A helical minibinder against a VapC family toxin

The surface covered by the binder was formed by the sides of several target helices, the loops beside them and a little of one strand. Nonpolar side chains occupied its middle, with charged groups and exposed backbone toward either end. The target was a VapC family toxin from a type II toxin-antitoxin system of Sphingomonadales, and the 63-residue binder lay against it mainly through its third helix.

Target sequence: MASPESPLLLDTHVLVWAATGDPRLERIDIALLRDPARDLCVNAVVAFELADLQSRGRIALSEPIEFLQQHMDLRLIDFPTACWQIAATLPPIHGDPIDRMLIAHALHAGMTLVTADPIIRRYPVACA

Starting binder sequence: SEIQELLSRLFDEAKAERSSEKLEATLRLTEEFLENADDSTDRQDKTMAHIMILRIERELRAQ

Folding the sequences together gives this model.
Amino acid sequence: MASPESPLLLDTHVLVWAATGDPRLERIDIALLRDPARDLCVNAVVAFELADLQSRGRIALSEPIEFLQQHMDLRLIDFPTACWQIAATLPPIHGDPIDRMLIAHALHAGMTLVTADPIIRRYPVACA
Amino acid sequence: SEIQELLSRLFDEAKAERSSEKLEATLRLTEEFLENADDSTDRQDKTMAHIMILRIERELRAQ
Repeated sequence: MASPESPLLLDTHVLVWAATGDPRLERIDIALLRDPARDLCVNAVVAFELADLQSRGRIALSEPIEFLQQHMDLRLIDFPTACWQIAATLPPIHGDPIDRMLIAHALHAGMTLVTADPIIRRYPVACA
Repeated sequence: SEIQELLSRLFDEAKAERSSEKLEATLRLTEEFLENADDSTDRQDKTMAHIMILRIERELRAQ
């Protein structure tokens, strides 16, 4: 491969599984997460969803995103305004607005979206 | 906590020295910590250890 690998945009579940050692992490290609050529990115949408899930007691991870950034070399990135328009025009294959925003961001920025959700693979987004 | 500080220091030293041997030793220590962990073990220590494994593995591949 002659060009740099695209950054990885992690969905919320993948982030949580990696941070907690959850065996469901095996549902994705873990070798991608171990590749030092691939930046590990989390956007503002995932940061919000993590905080929301934590506030509802829905996940075992209680640490804030800042703790994960400190120890995981995560790149926390903004969600560009242009991505909202892209998300609004996506085919109605996936109804979850959070997932639609992640798909839009990965398309807009040329990132690979890391997710175990098979519905997302129906979009023309680089997906792992 | 003492384990979080120890693991961070060992990782930083191994990375600064570019020492695969020290990275592998830190990895084994981290894995052993998790293998001996139970419900009474501090949750944040366990989270840090899981994260540290990924961080060490990425650094080993970067060497």

All structures were computed, and the effects on binding are predictions that no experiment has tested. Each trial mutated the working design, meaning the best binder up to that point, and was compared with it.

1. R58E was predicted to be severely damaging. Arg58, in the binder's third helix, had hydrogen-bonded to the backbone of target Leu33, Asp35 and Arg38 while packing against Leu33, Arg34 and Leu40. With glutamate there, the binder could not be placed reliably. Arginine can donate hydrogen bonds to backbone carbonyls, whereas the shorter, negative glutamate cannot, which probably explained the loss.

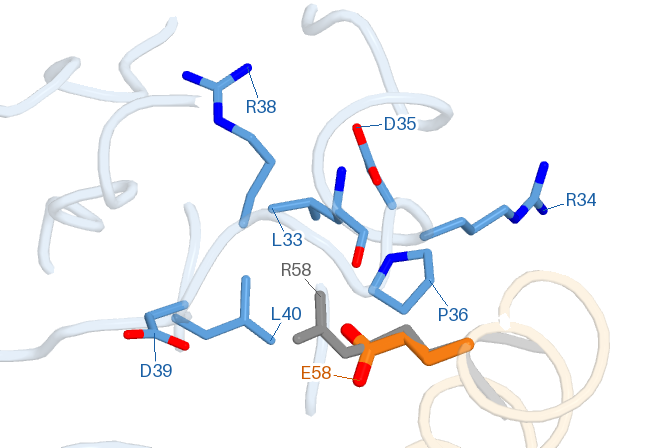
R58E overlaid on the earlier pose near target Leu33, Asp35, Arg38 and Leu40, with the old side chain gray, the new one orange and target residues blue. Throughout, dashed lines are the polar contacts of just the one model drawn; a bond that most other predictions lack is treated as absent in the text.

2. The combination I51V+L54D+R55N+A62M was predicted to be very harmful. Binder Ile51 had rested on target Ala19, Leu68, His71 and Met72, and binder Leu54 on Leu33 and Arg34. The binder's Arg55 had formed a salt bridge with target Asp73, and its Ala62 had touched Pro36. No dependable complex emerged. Less nonpolar bulk and the removal of an ion pair were plausible causes, but the mutations could not be judged separately.

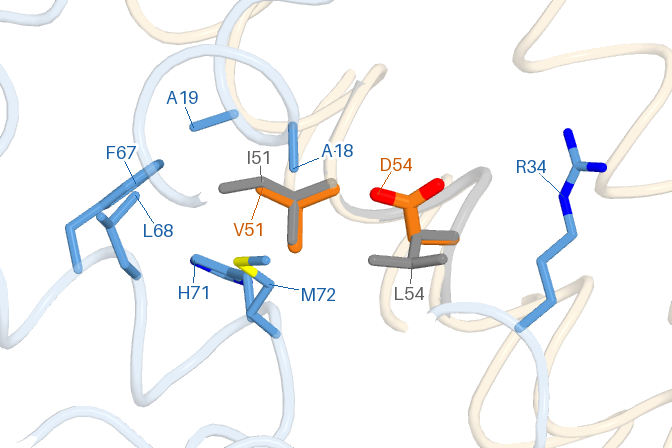
I51V and L54D overlaid on the earlier pose, with target Ala19, Arg34, Leu68, His71 and Met72.

3. T47G was also predicted to be highly damaging. Binder Thr47 had packed against target Ala19, Glu63 and Phe67 and hydrogen-bonded to Glu63. Glycine has no side chain for either role and tends to destabilize helices, and either effect may have left the variant without a well-defined position on the target.

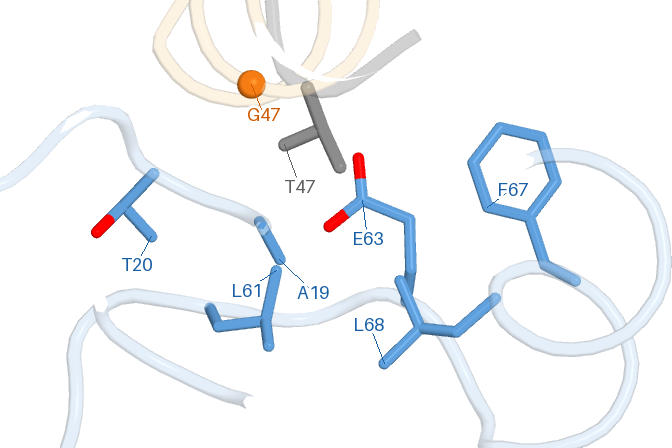
T47G with target Ala19, Glu63 and Phe67.

4. For A62E, the prediction was harmful. Binder residue 62, near the end of the third helix, touched target Pro36 both as alanine and as glutamate, so the contacts did not explain the decline. A charged group may have been a poor neighbor for the nonpolar proline ring.

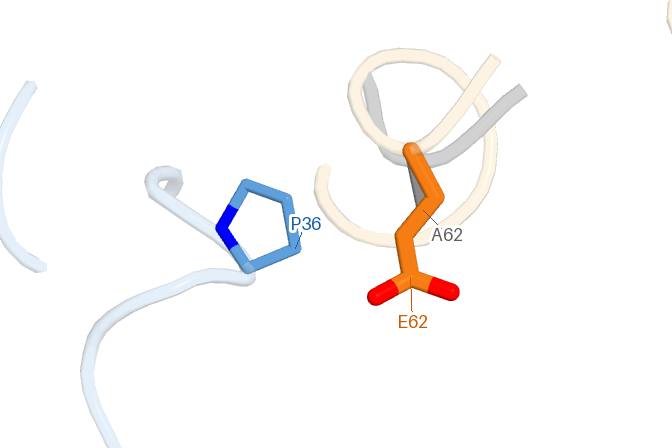
A62E beside target Pro36.

5. Together, Q44H+H50Q+L54F+R58E were predicted to be strongly harmful. Binder Gln44 had lain against target Glu63 and Phe67, while binder His50 had touched Thr20 and Gly21 and hydrogen-bonded to the Thr20 backbone. The binder's Leu54 and Arg58, both in contact with target Leu33 and Arg34, were replaced too, and no trustworthy arrangement was found. Since R58E alone had caused a large loss, this trial revealed little about the others.

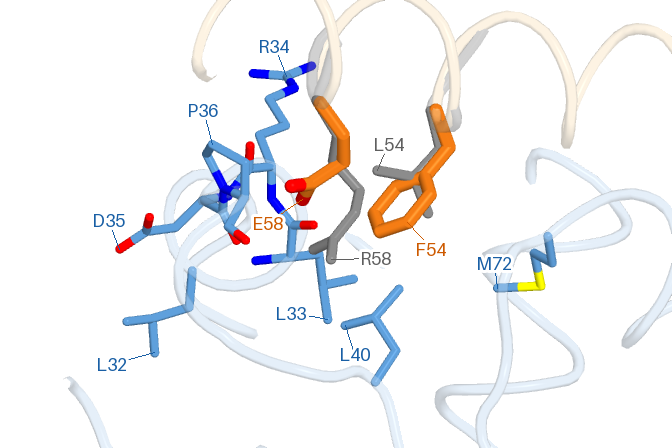
R58E and L54F overlaid on the earlier pose, with target Leu33, Arg34, Leu40 and Met72.

6. R61E was predicted to be harmful. Binder Arg61 had packed against target Arg34 and Pro36, despite bringing its positive charge close to that of Arg34. Glutamate removed the repulsion but formed no salt bridge and kept only the Pro36 contact. The lost packing may have outweighed any electrostatic gain.

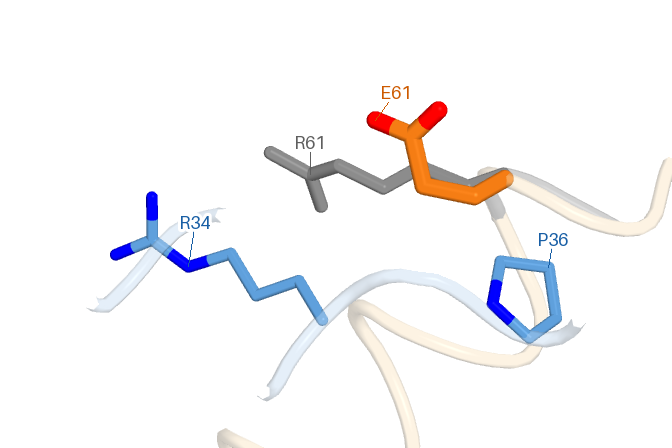
R61E with target Arg34 and Pro36.

7. On its own, L54F was predicted to be severely damaging. Binder Leu54 had fitted against target Leu33 and Arg34, but the phenylalanine variant could not be positioned with any certainty. Both side chains are nonpolar, so shape was the likelier problem: a broad, rigid ring may not have fitted where leucine did.

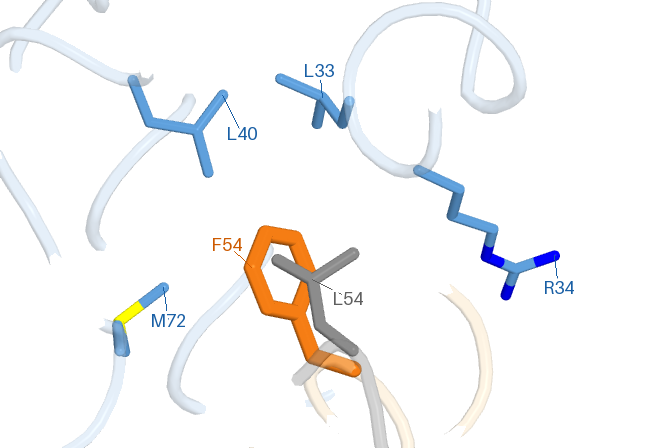
L54F with target Leu33, Arg34, Leu40 and Met72.

8. R61D was predicted to be very harmful, more so than glutamate at the same position. The binder's Arg61 had touched target Arg34 and Pro36, and with aspartate no reliable complex was obtained. Aspartate has less reach than glutamate and is less favorable in helices, which may have contributed. Neither acid bore out the expectation that an opposite charge near Arg34 would help.

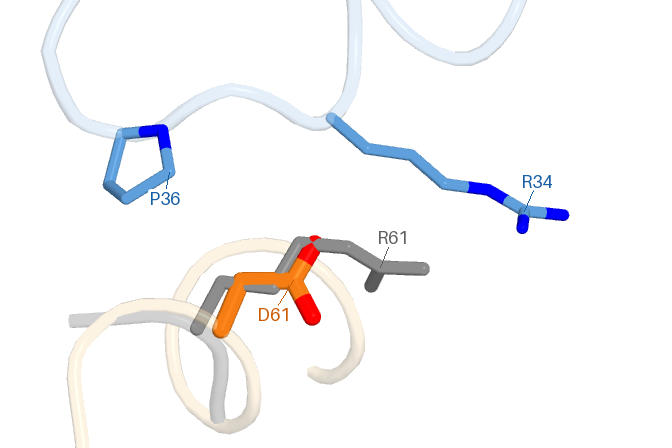
R61D with target Arg34 and Pro36.

9. I51L was predicted to be helpful. Binder Leu51 kept isoleucine's contacts with target Ala19, Leu68, His71 and Met72 and also reached Phe67. Nearby, the binder's His50 gained packing against target Ala19, its Leu54 against Met72 and its Arg55 against Asp73. Leucine branches farther from the backbone than isoleucine and apparently seated the helix better in this largely nonpolar patch. The variant became the working design.

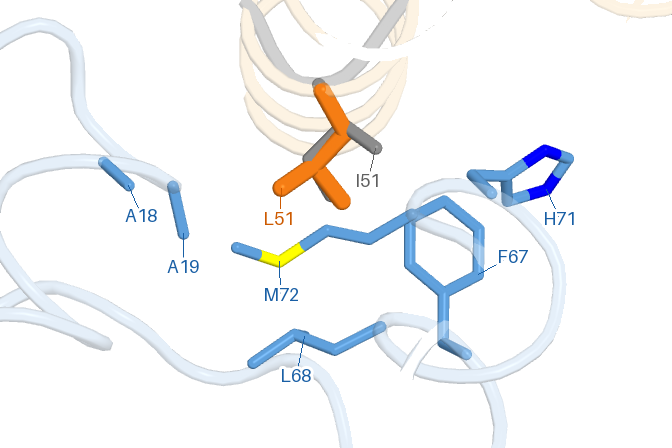
I51L among target Ala19, Phe67, Leu68, His71 and Met72.

10. The mutation Q44D was predicted to be damaging. Like glutamine, binder Asp44 packed against target Glu63 and Phe67, and it added a hydrogen bond to Glu63 involving backbone atoms. However, it set a negative charge beside that glutamate, and binder Leu54 lost touch with target Met72. Repulsion probably cost more than the new bond returned.

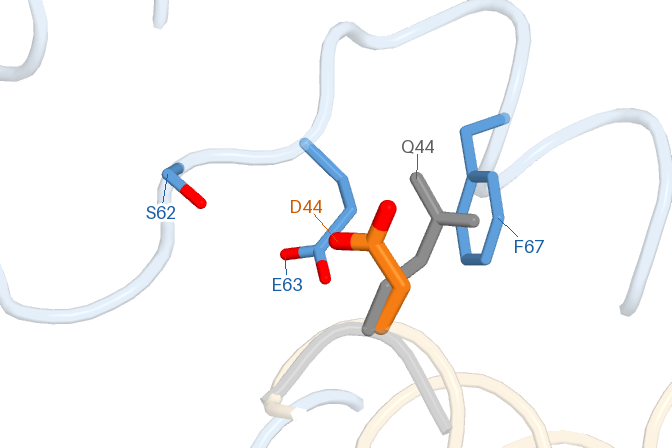
Q44D with target Ser62, Glu63 and Phe67.

11. T47H was predicted to be tolerated, with no clear gain or loss. Binder His47 preserved threonine's packing and hydrogen bond with target Glu63, but lay against Thr20 and Leu61 in place of Ala19 and Phe67. Binder His50 lost its Ala19 contact and its bond to the Thr20 backbone. These changes seemed to balance, and the working design kept threonine.

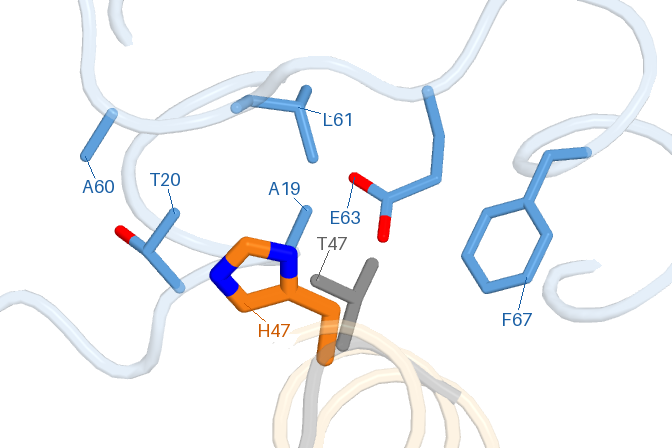
T47H with target Ala19, Thr20, Leu61, Glu63 and Phe67.

12. Q4Y+Q44Y+M52T+R58L was predicted to be highly damaging. Gln4, in the binder's first helix, had touched target Phe67. In the third helix, Gln44 had met target Glu63 and Phe67, and Met52 had only grazed His71. The variant's placement was too uncertain to assign contacts. Leucine could not reproduce the hydrogen bonds from binder Arg58 to the target backbone, a likely cause, although this trial did not isolate it.

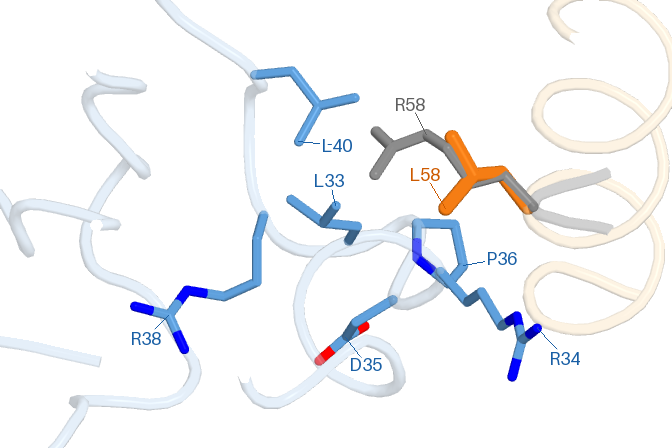
R58L overlaid on the earlier pose, with target Leu33, Arg34, Asp35, Arg38 and Leu40.

13. For L51R, the prediction was severely harmful. Binder Leu51 had been surrounded by target Ala19, Phe67, Leu68, His71 and Met72, and the arginine variant found no convincing position. A long, charged side chain was probably hard to accommodate in a patch that offered no acidic partner.

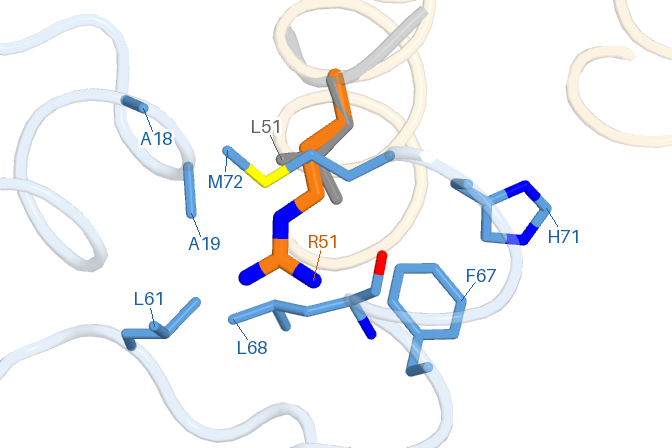
L51R overlaid on the earlier pose, with target Ala19, Phe67, Leu68, His71 and Met72.

14. The set R43A+T47H+H50N+R61N was predicted to be advantageous. Binder Ala43 gave up arginine's hydrogen bond to the backbone of target Ala60 and only brushed Glu63. Binder His47 kept threonine's contacts, including the Glu63 hydrogen bond, and added target Thr20 and Leu61. Binder Asn50 touched target Ala19 and bonded to its backbone, relinquishing histidine's contacts with Thr20 and Gly21. Binder Asn61 stayed on target Pro36 and exchanged packing and repulsion with Arg34 for a hydrogen bond to its backbone. The binder's Leu51 also reached target Ala18.

T47H alone had made little difference, so the smaller residue at 50 may have complemented the larger one at 47, a helical turn away. A neutral hydrogen-bonding group at 61 may also have helped, but no single mutation could be credited. All four entered the working design.

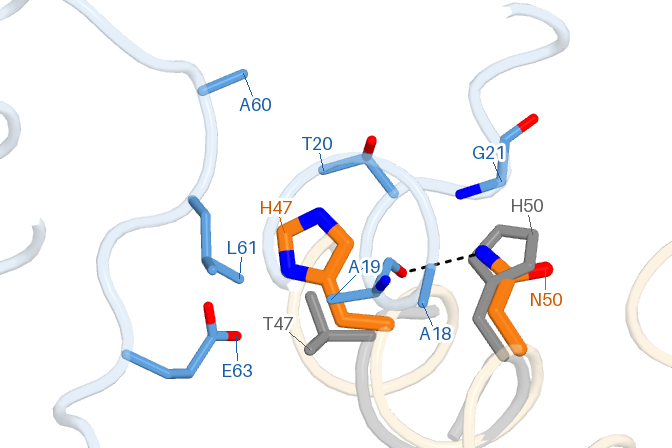
T47H and H50N with target Ala19, Thr20, Gly21, Leu61 and Glu63.

15. E57Q was predicted to be harmless but no improvement. Binder Glu57 had formed a salt bridge with target Arg34, and glutamine replaced it with a hydrogen bond while keeping the packing. A polar partner of this length evidently served about as well without the charge. Glu57 was retained.

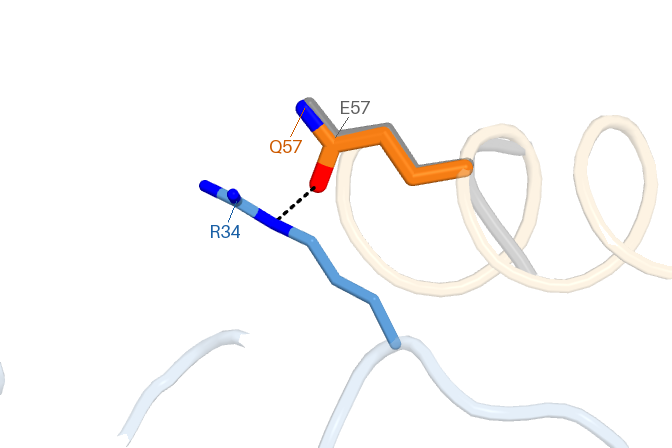
E57Q beside target Arg34.

16. R58D was predicted to be very damaging. The hydrogen bonds from binder Arg58 to the backbone of target Leu33, Asp35 and Arg38 had persisted in the working design, and the aspartate variant yielded no dependable complex. As with glutamate, a short acid presumably could neither reach nor satisfy these backbone groups.

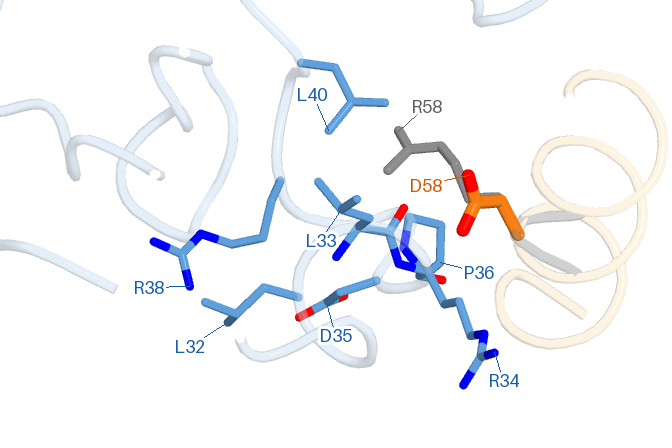
R58D overlaid on the earlier pose, with target Leu33, Asp35, Arg38 and Leu40.

17. L7I was predicted to be helpful. Residue 7, in the binder's first helix, made no consistent contact with the target as either leucine or isoleucine. Elsewhere, binder Met52 settled against target His71 and binder Arg55 hydrogen-bonded to the Gln70 backbone, while binder His47 lost Phe67 and binder Leu54 lost Arg34. The effect was presumably indirect, perhaps through packing between the binder's helices, and the contacts alone did not account for it. Ile7 was carried forward.

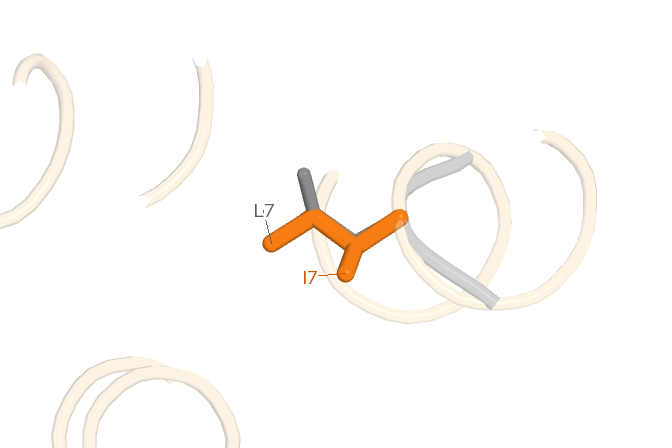
L7I in the binder, with no target residue close enough to be drawn.

18. Q44K+H47I+N50Q+N61R was predicted to be strongly harmful. Binder Lys44 kept glutamine's packing on target Glu63 and Phe67 without forming a salt bridge. Binder Ile47 gained target Phe67 but lost Ala19, Thr20 and the hydrogen bond to Glu63. Binder Gln50 spread onto target Thr20 and Gly21 without bonding to the Ala19 backbone, and binder Arg61 again brought like charge near target Arg34 in place of a backbone bond.

The binder's Leu51 also lost target Ala18 and Phe67, and its Met52 lost His71, although its Leu54 gained Arg34 and its Arg55 gained Met72. Lost hydrogen bonds and looser central packing probably drove the decline, but the share of each mutation was unknown.

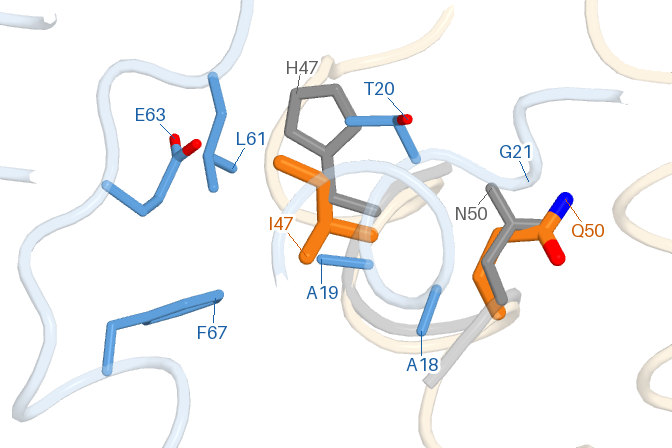
H47I and N50Q with target Ala19, Thr20, Gly21, Leu61, Glu63 and Phe67.

The best design overall came from trial 17 and carried L7I+R43A+T47H+H50N+I51L+R61N. It was predicted to bind far better than the starting design, with a confidently modeled interface.

Final binder sequence: SEIQELISRLFDEAKAERSSEKLEATLRLTEEFLENADDSTDAQDKHMANLMILRIERELNAQ

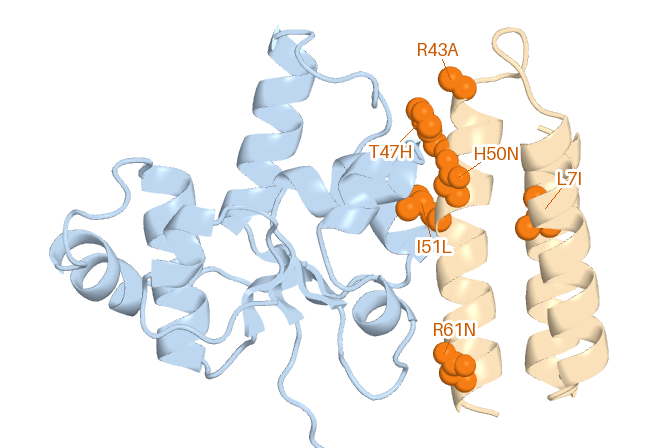
The whole final complex, with the target pale blue, the binder pale orange and side chains that differ from the start as orange spheres.

On this target, the predictions favored a helix with a closely fitted nonpolar middle and hydrogen bonds on either side. Binder position 51 preferred leucine against target Ala18, Ala19, Phe67, Leu68, His71 and Met72, with the binder's Met48 and Met52 packing alongside. Leucine also suited binder position 54, against target Leu33. Arginine at 51 and phenylalanine at 54 were both strongly disfavored.

At one end, the predictions favored keeping binder Arg58 to hydrogen-bond with the backbone of target Leu33, Asp35 and Arg38, since every variant lacking it fared far worse. Binder position 57 accepted glutamate or glutamine opposite target Arg34. At the other end, binder position 47 was best served by a side chain able to pack and hydrogen-bond with target Glu63, as threonine and histidine did and glycine could not. Asparagines at binder positions 50 and 61 bonded to the backbone of target Ala19 and Arg34, though their support came only from combined mutations, and isoleucine at 7 appeared to help indirectly.

The predictions weighed against aspartate at binder position 44, either acid at 58 or 61, and glutamate at 62. A nearby positive charge on the target was not enough to make an acid favorable.